The target is an acylphosphatase from Pirellulaceae, a small enzyme that hydrolyses acyl phosphates, though the sequence here may be only one domain of the protein. The binder is a nanobody (VHH).

Target sequence: MSAPTTAKQYEVYYSGRVQGVGFRANARHISRRYVVTGFVRNLPDGRVHLLAEGEKEHVEQFLADIADSMAGNITAAHQSTAPASGKYVAFSIA

Starting nanobody: QVQLVESGGGLVQAGGSLRLSCGASGTIDSLYKMGWYRQASGKQRELVASILSSGSTLYADSVKGRFTISRDNAKNTVYLQMNSLKPEDTAVYYCKALQFIDDAPYRYWGQGTQVTVSS

Predicted complex (target, then binder):
Amino acid sequence: MSAPTTAKQYEVYYSGRVQGVGFRANARHISRRYVVTGFVRNLPDGRVHLLAEGEKEHVEQFLADIADSMAGNITAAHQSTAPASGKYVAFSIA
Amino acid sequence: QVQLVESGGGLVQAGGSLRLSCGASGTIDSLYKMGWYRQASGKQRELVASILSSGSTLYADSVKGRFTISRDNAKNTVYLQMNSLKPEDTAVYYCKALQFIDDAPYRYWGQGTQVTVSS
């Protein structure tokens, strides 16, 4: 029995050498391969804040690609989930 | 540490099939993503297929409909069934794994296995 699909929100805070290394541009580029919306932004404390919404499968593959491509830069990726807000129309650098 | 061991490569005629295997060993809890990349001589390494622990799969456009990735979580092994092989599939095929330890991602590569498709 497969679980029902519903749109999910994944919120991730990335720590490490994640600012000034092309992280946000890489995330935006990867997002073009998936049906995801949301944003990626730098925080004043040096972290990168990413929020992605979409079907669970698409968002999880999207996040896995980011972690894979940036693993050498990420020391922690704190993730939480919620139902999608539905308020984003694209995935953008904020 | 995680060790990845590929097997199943070899020489095959165009139109033929091969099945690659990649077994993971070591500290293998929390393996999140496993997959196959390939590198043809003189070219950049490219993704062929990946599978998440959830069962979600992703394929390169060039192999969709011909290759199937699958995963046996009990054995921590990933498989690539390659059908309808073409000479342009000739490459070294590498297994890759992504593991999270305390929210930090770690990447591991196998040593690769040669696949040669003759016309």

The site centres on a helical face of the target made of E57, E60, Q61, A64, D65, A67, D68, S69, A71 and G72. Alongside it lie the strand from T75 to H78 and the loop residues Y34 and I74. Numbering is sequential along each chain, with no antibody scheme applied, and all substitutions are in the binder. Every structure and every effect on binding below comes from computation, not from experiment.

## Trial 1: L58F

Binder L58, in CDR2, only grazes target Y34 and Q61. The L58F mutant is predicted to bind the target far less avidly than the running best, which for now is the starting design.

The variant has no reliable binding pose, so its contacts are unknown. Possibly a rigid aromatic ring is too bulky for this edge of the interface.

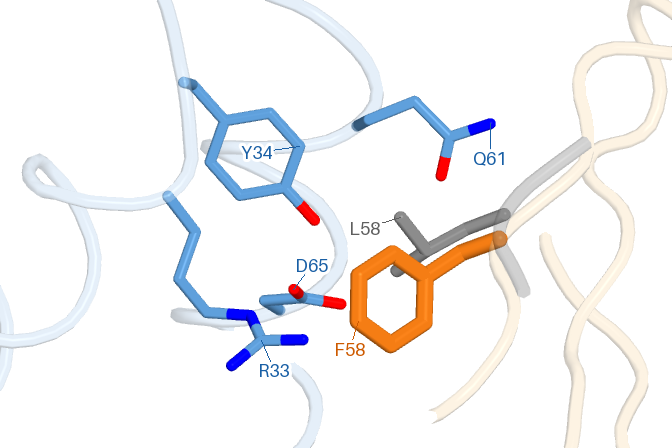
L58F near target R33, Y34, Q61 and D65, with the old side chain gray, the new one orange and target residues blue. In every panel, a dashed line is a polar contact in that particular model; the text goes by what most predictions agree on, which may be fewer bonds.

## Trial 2: S56T/R107F

In CDR2, S56 rests against target E57 and hydrogen bonds to Q61. In CDR3, R107 lies on target D68 and A71 and hydrogen bonds to the D68 backbone. Against the running best, S56T/R107F is predicted to leave the nanobody a much poorer binder.

The complex cannot be modelled with confidence. Phenylalanine removes a positive charge and a hydrogen bond donor beside an aspartate, while threonine adds a methyl group at a polar contact. Either could be responsible.

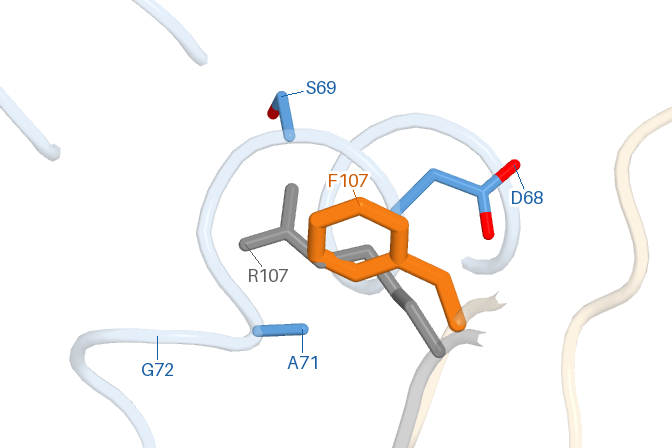
R107F with target D68, S69, A71 and G72.

## Trial 3: Y32D

Y32, in CDR1, sits against target A64. On this prediction, Y32D would make binding weaker.

The aspartate keeps no consistent contact with the target. It probably loses out because it is too short and polar to cover an alanine methyl group, and because it brings negative charge toward an already acidic helix.

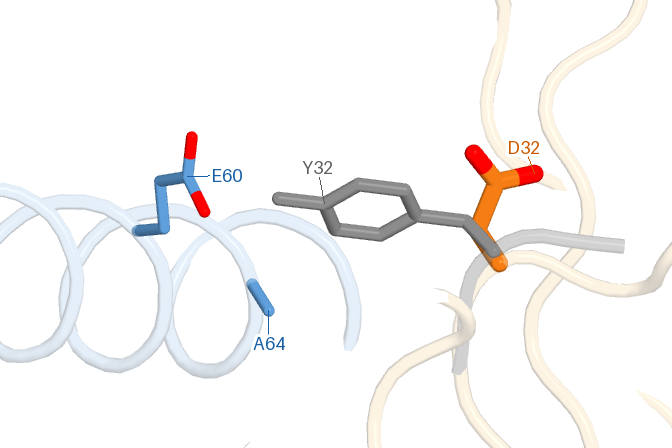
Y32D with target E60 and A64.

## Trial 4: S50R

S50, in CDR2, makes only glancing contact with target Q61. For the S50R variant, the computed result is a large loss of binding relative to the running best.

No dependable pose emerges. Arginine might seem a natural partner for an acidic surface, but it is far larger than serine, and a plausible reading is that it has no room here.

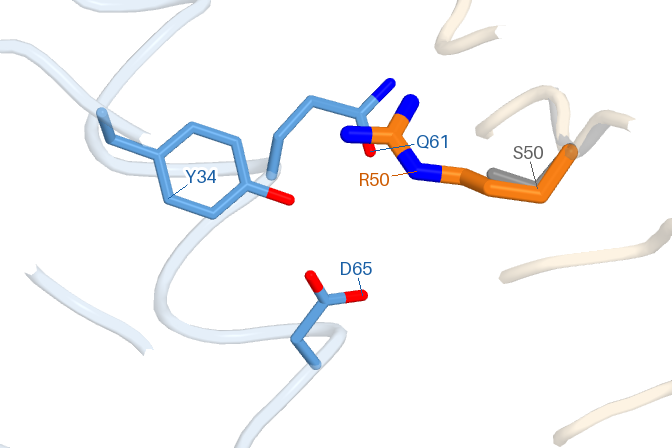
S50R laid onto the earlier design's pose, with target Y34, Q61 and D65.

## Trial 5: D103S

D103, in CDR3, lies against target A76, and its backbone hydrogen bonds to the backbone of A77. The D103S mutant is expected to bind more avidly than the running best, and it takes over that role.

Serine makes the same contacts, so they do not explain the gain. A backbone bond needs no particular side chain, and the benefit may come from shedding a negative charge that had no partner on the target.

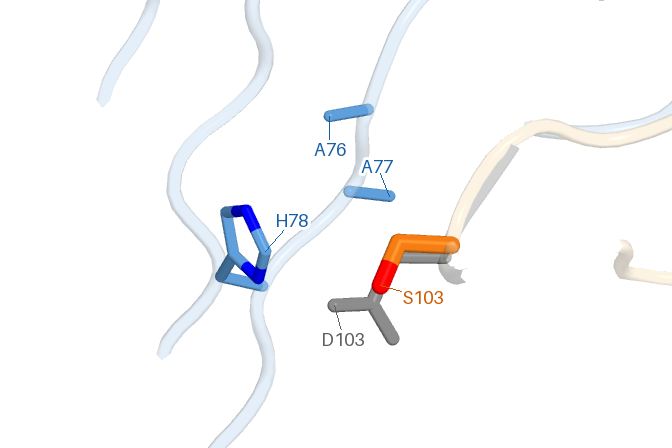
D103S with target A76, A77 and H78.

## Trial 6: S103F

The new S103 touches target A76 and pairs with A77 backbone to backbone. Against the running best, S103F is predicted to leave binding essentially unchanged, so serine stays.

Phenylalanine retains those contacts and also reaches target H78, with no evident benefit. Since a small and a large neutral residue do about equally well, charge seems to matter more than size here.

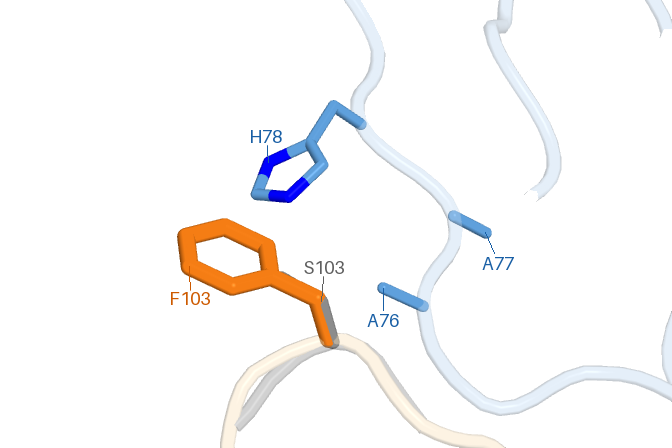
S103F with target A76, A77 and H78.

## Trial 7: F100L/P105Y

Both residues are in CDR3. F100 covers target A67, and P105 nestles against A67, A71 and I74. On this prediction, F100L/P105Y would make binding much weaker.

L100 has no lasting contact with the target. Y105 keeps A67 and I74 but exchanges A71 for A77. Elsewhere, binder A104 leaves target T75, and binder Y37 gains a hydrogen bond to target D68. The loop appears to sit differently on this nonpolar patch, though the loss cannot be assigned to either substitution alone.

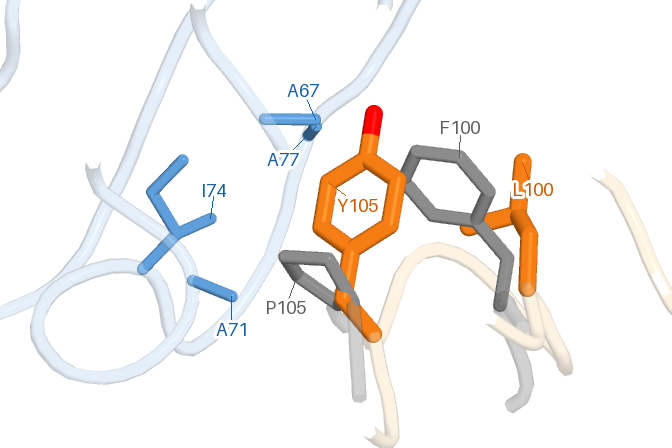
F100L and P105Y with target A67, A71, I74 and A77.

## Trial 8: K33Q/P105A

Binder K33, in CDR1, forms salt bridges with target D65 and D68, while P105 contacts A67, A71 and I74. Modelled binding of the K33Q/P105A variant shows a large loss relative to the running best.

There is no trustworthy pose to inspect. Glutamine lacks the charge needed for salt bridges, and alanine offers less nonpolar surface and less backbone rigidity than proline. Either change, or both, could account for the result.

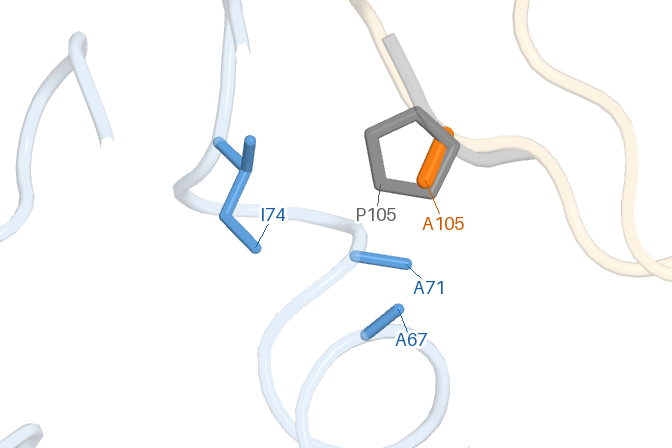
P105A with target A67, A71 and I74.

## Trial 9: Y32L

Y32 is still packed against target A64. The Y32L mutant is predicted to bind about as well as the running best, and it is not carried forward.

Leucine only brushes A64, but binder L98 now lies against that alanine, which may compensate. Taken with Y32D, this suggests that the position prefers some hydrophobic bulk without requiring an aromatic ring.

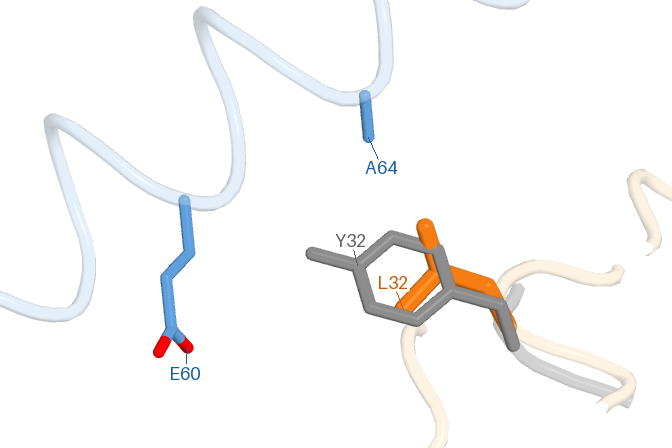
Y32L with target E60 and A64.

## Trial 10: K33E/L58A

Binder K33 pairs with target D65 and D68, and L58 lightly touches Y34 and Q61. Against the running best, K33E/L58A is predicted to give a far poorer binder.

The variant cannot be placed on the target with confidence. A glutamate facing these aspartates would turn attraction into repulsion, which is a likely cause. Trimming L58 may also contribute, and the two effects are not separated.

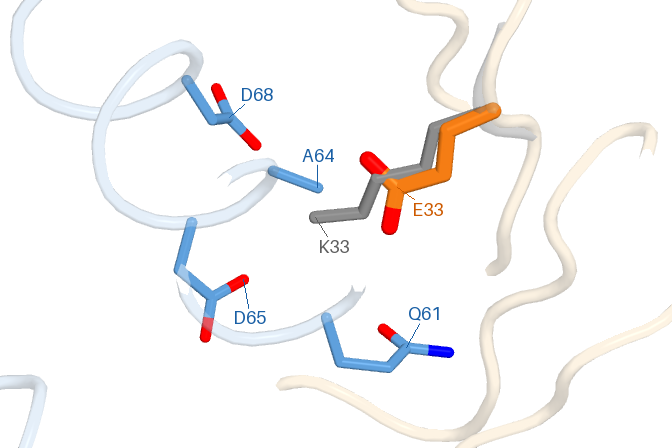
K33E laid onto the earlier design's pose, with target Q61, A64, D65 and D68.

## Trial 11: A104S

A104, in CDR3, lies against target T75. On this prediction, A104S would weaken binding.

Serine replaces the packing contact with a hydrogen bond to the T75 backbone. A hydroxyl must give up its bonds to water to enter an interface, and the new bond may not repay that cost along with the lost nonpolar contact.

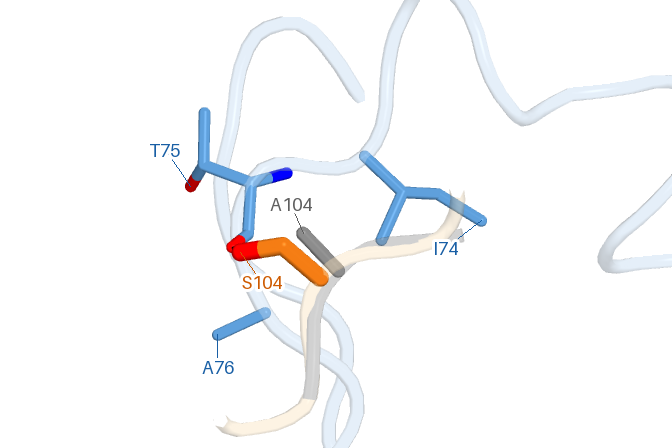
A104S with target I74, T75 and A76.

## Trial 12: S103D/R107K

S103 holds the target strand at A76 and A77. R107 rests on target D68 and A71 and hydrogen bonds to the D68 backbone. For S103D/R107K, the computed outcome is a loss of binding relative to the running best.

D103 keeps the strand contacts. K107 retains the backbone hydrogen bond and the A71 contact, and forms a salt bridge with D68. Restoring the aspartate undoes trial 5 and could explain the loss by itself, so the lysine's own effect is uncertain.

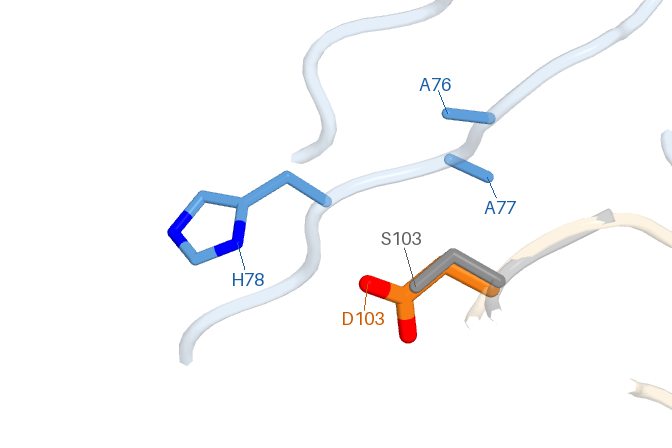
S103D with target A76, A77 and H78.

## Trial 13: Y32I/L52S

Y32 contacts target A64, and L52, in CDR2, lies across target E60 and Q61. The Y32I/L52S mutant is expected to bind far less avidly than the running best.

I32 just skims A64, which binder L98 now contacts, and S52 no longer engages the target consistently. Binder S56 also loses its packing on E57, and A104 on T75. Because leucine at 32 gives a similar local picture without a penalty, L52S is the likelier cause, but isoleucine is untested alone.

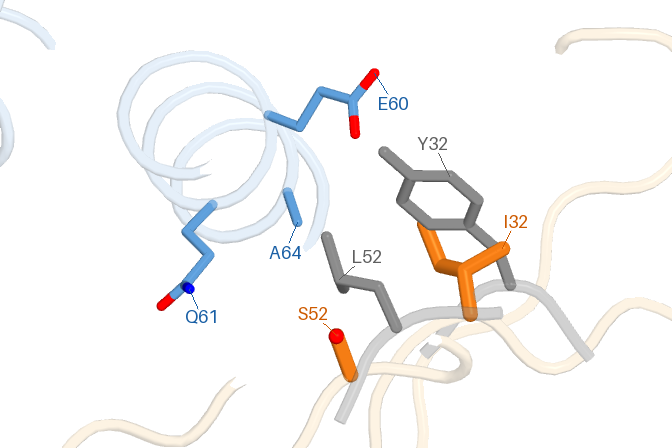
Y32I and L52S with target E60, Q61 and A64.

## Trial 14: L58M

L58 sits at the margin, in slight contact with target Y34 and Q61. Against the running best, L58M is predicted to bind much the same, and leucine is kept.

Methionine settles against Y34. Its flexible, unbranched chain may adapt to a space that phenylalanine's ring could not, although the closer contact brings no clear advantage.

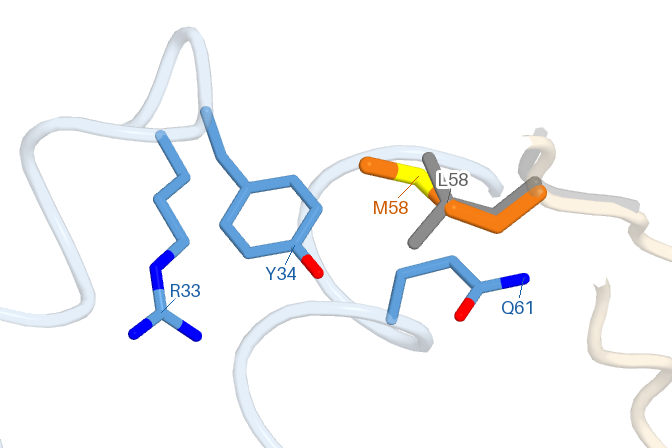
L58M with target R33, Y34 and Q61.

## Trial 15: K33R/Y106H

Binder K33 forms salt bridges with target D65 and D68, whereas Y106, in CDR3, has no regular contact with the target. On this prediction, K33R/Y106H would make binding stronger, and it becomes the running best.

Binder R33 keeps the salt bridges, adds a hydrogen bond to Q61 and lies against A64. Binder L98 also picks up A64, while S56 gives up its hydrogen bonding to Q61. H106 stays out of steady contact. Arginine's longer reach and broad guanidinium group offer a plausible explanation, but an indirect effect of the histidine on CDR3 cannot be excluded.

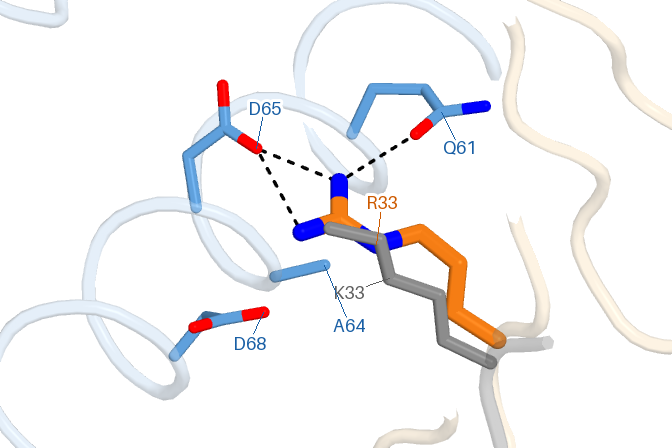
K33R with target Q61, A64, D65 and D68.

## Trial 16: D29S

D29, in CDR1, has no consistent contact with the target. Predicted binding of the D29S variant is roughly on a par with the running best, so the substitution is not kept.

Serine does not engage the target either. Unlike the same exchange at 103, this one lies outside the contact surface, which may be why removing the charge makes little difference.

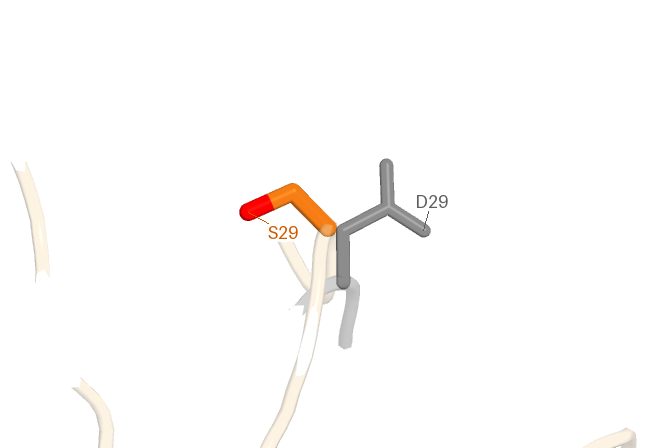
D29S, with no target residue close enough to be drawn.

## The overall best design

The best design is the one from trial 15, carrying K33R/D103S/Y106H. It is predicted to bind far better than the starting nanobody, and its modelled interface is moderately confident.

Final sequence: QVQLVESGGGLVQAGGSLRLSCGASGTIDSLYRMGWYRQASGKQRELVASILSSGSTLYADSVKGRFTISRDNAKNTVYLQMNSLKPEDTAVYYCKALQFIDSAPHRYWGQGTQVTVSS

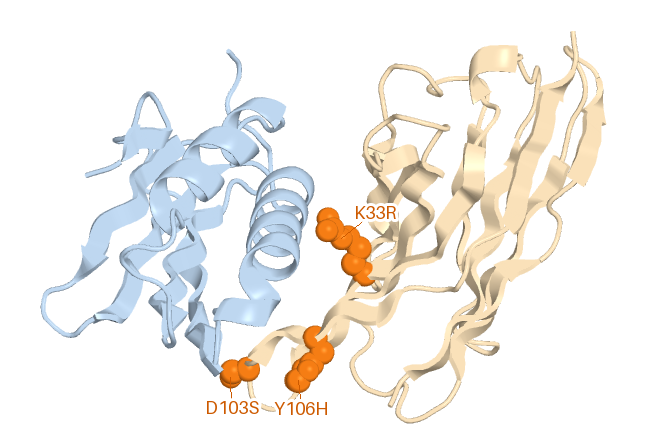
The whole final complex, with the target pale blue, the binder pale orange and the side chains that differ from the start as orange spheres.

## What this target wants from a binder

The predictions favor positive charge placed directly against the target's acidic helix. Binder R33 pairs with D65 and D68, K96 pairs with D68, and R107 holds the D68 backbone. K96 is never varied, so its importance is inferred from structure alone.

They also favor nonpolar cover for the small hydrophobic residues nearby: binder Y32 and L98 on target A64, F100 on A67, and P105 on A67, A71 and I74. Leucine serves about as well at 32. In the final model of CDR2, L52 lies across target E60 and Q61, S56 touches E57, S50 hydrogen bonds to Q61, and L58 meets Y34, where methionine is also tolerated. At the target strand, position 103 bonds through its backbone to A77 and does best uncharged, while 104 prefers alanine to serine.

The predictions argue against aspartate at 32 or 103, arginine at 50 and phenylalanine at 58. They also discourage removing the positive charge at 33 or 107, shrinking L52, or replacing F100 or P105, although that evidence comes only from paired substitutions.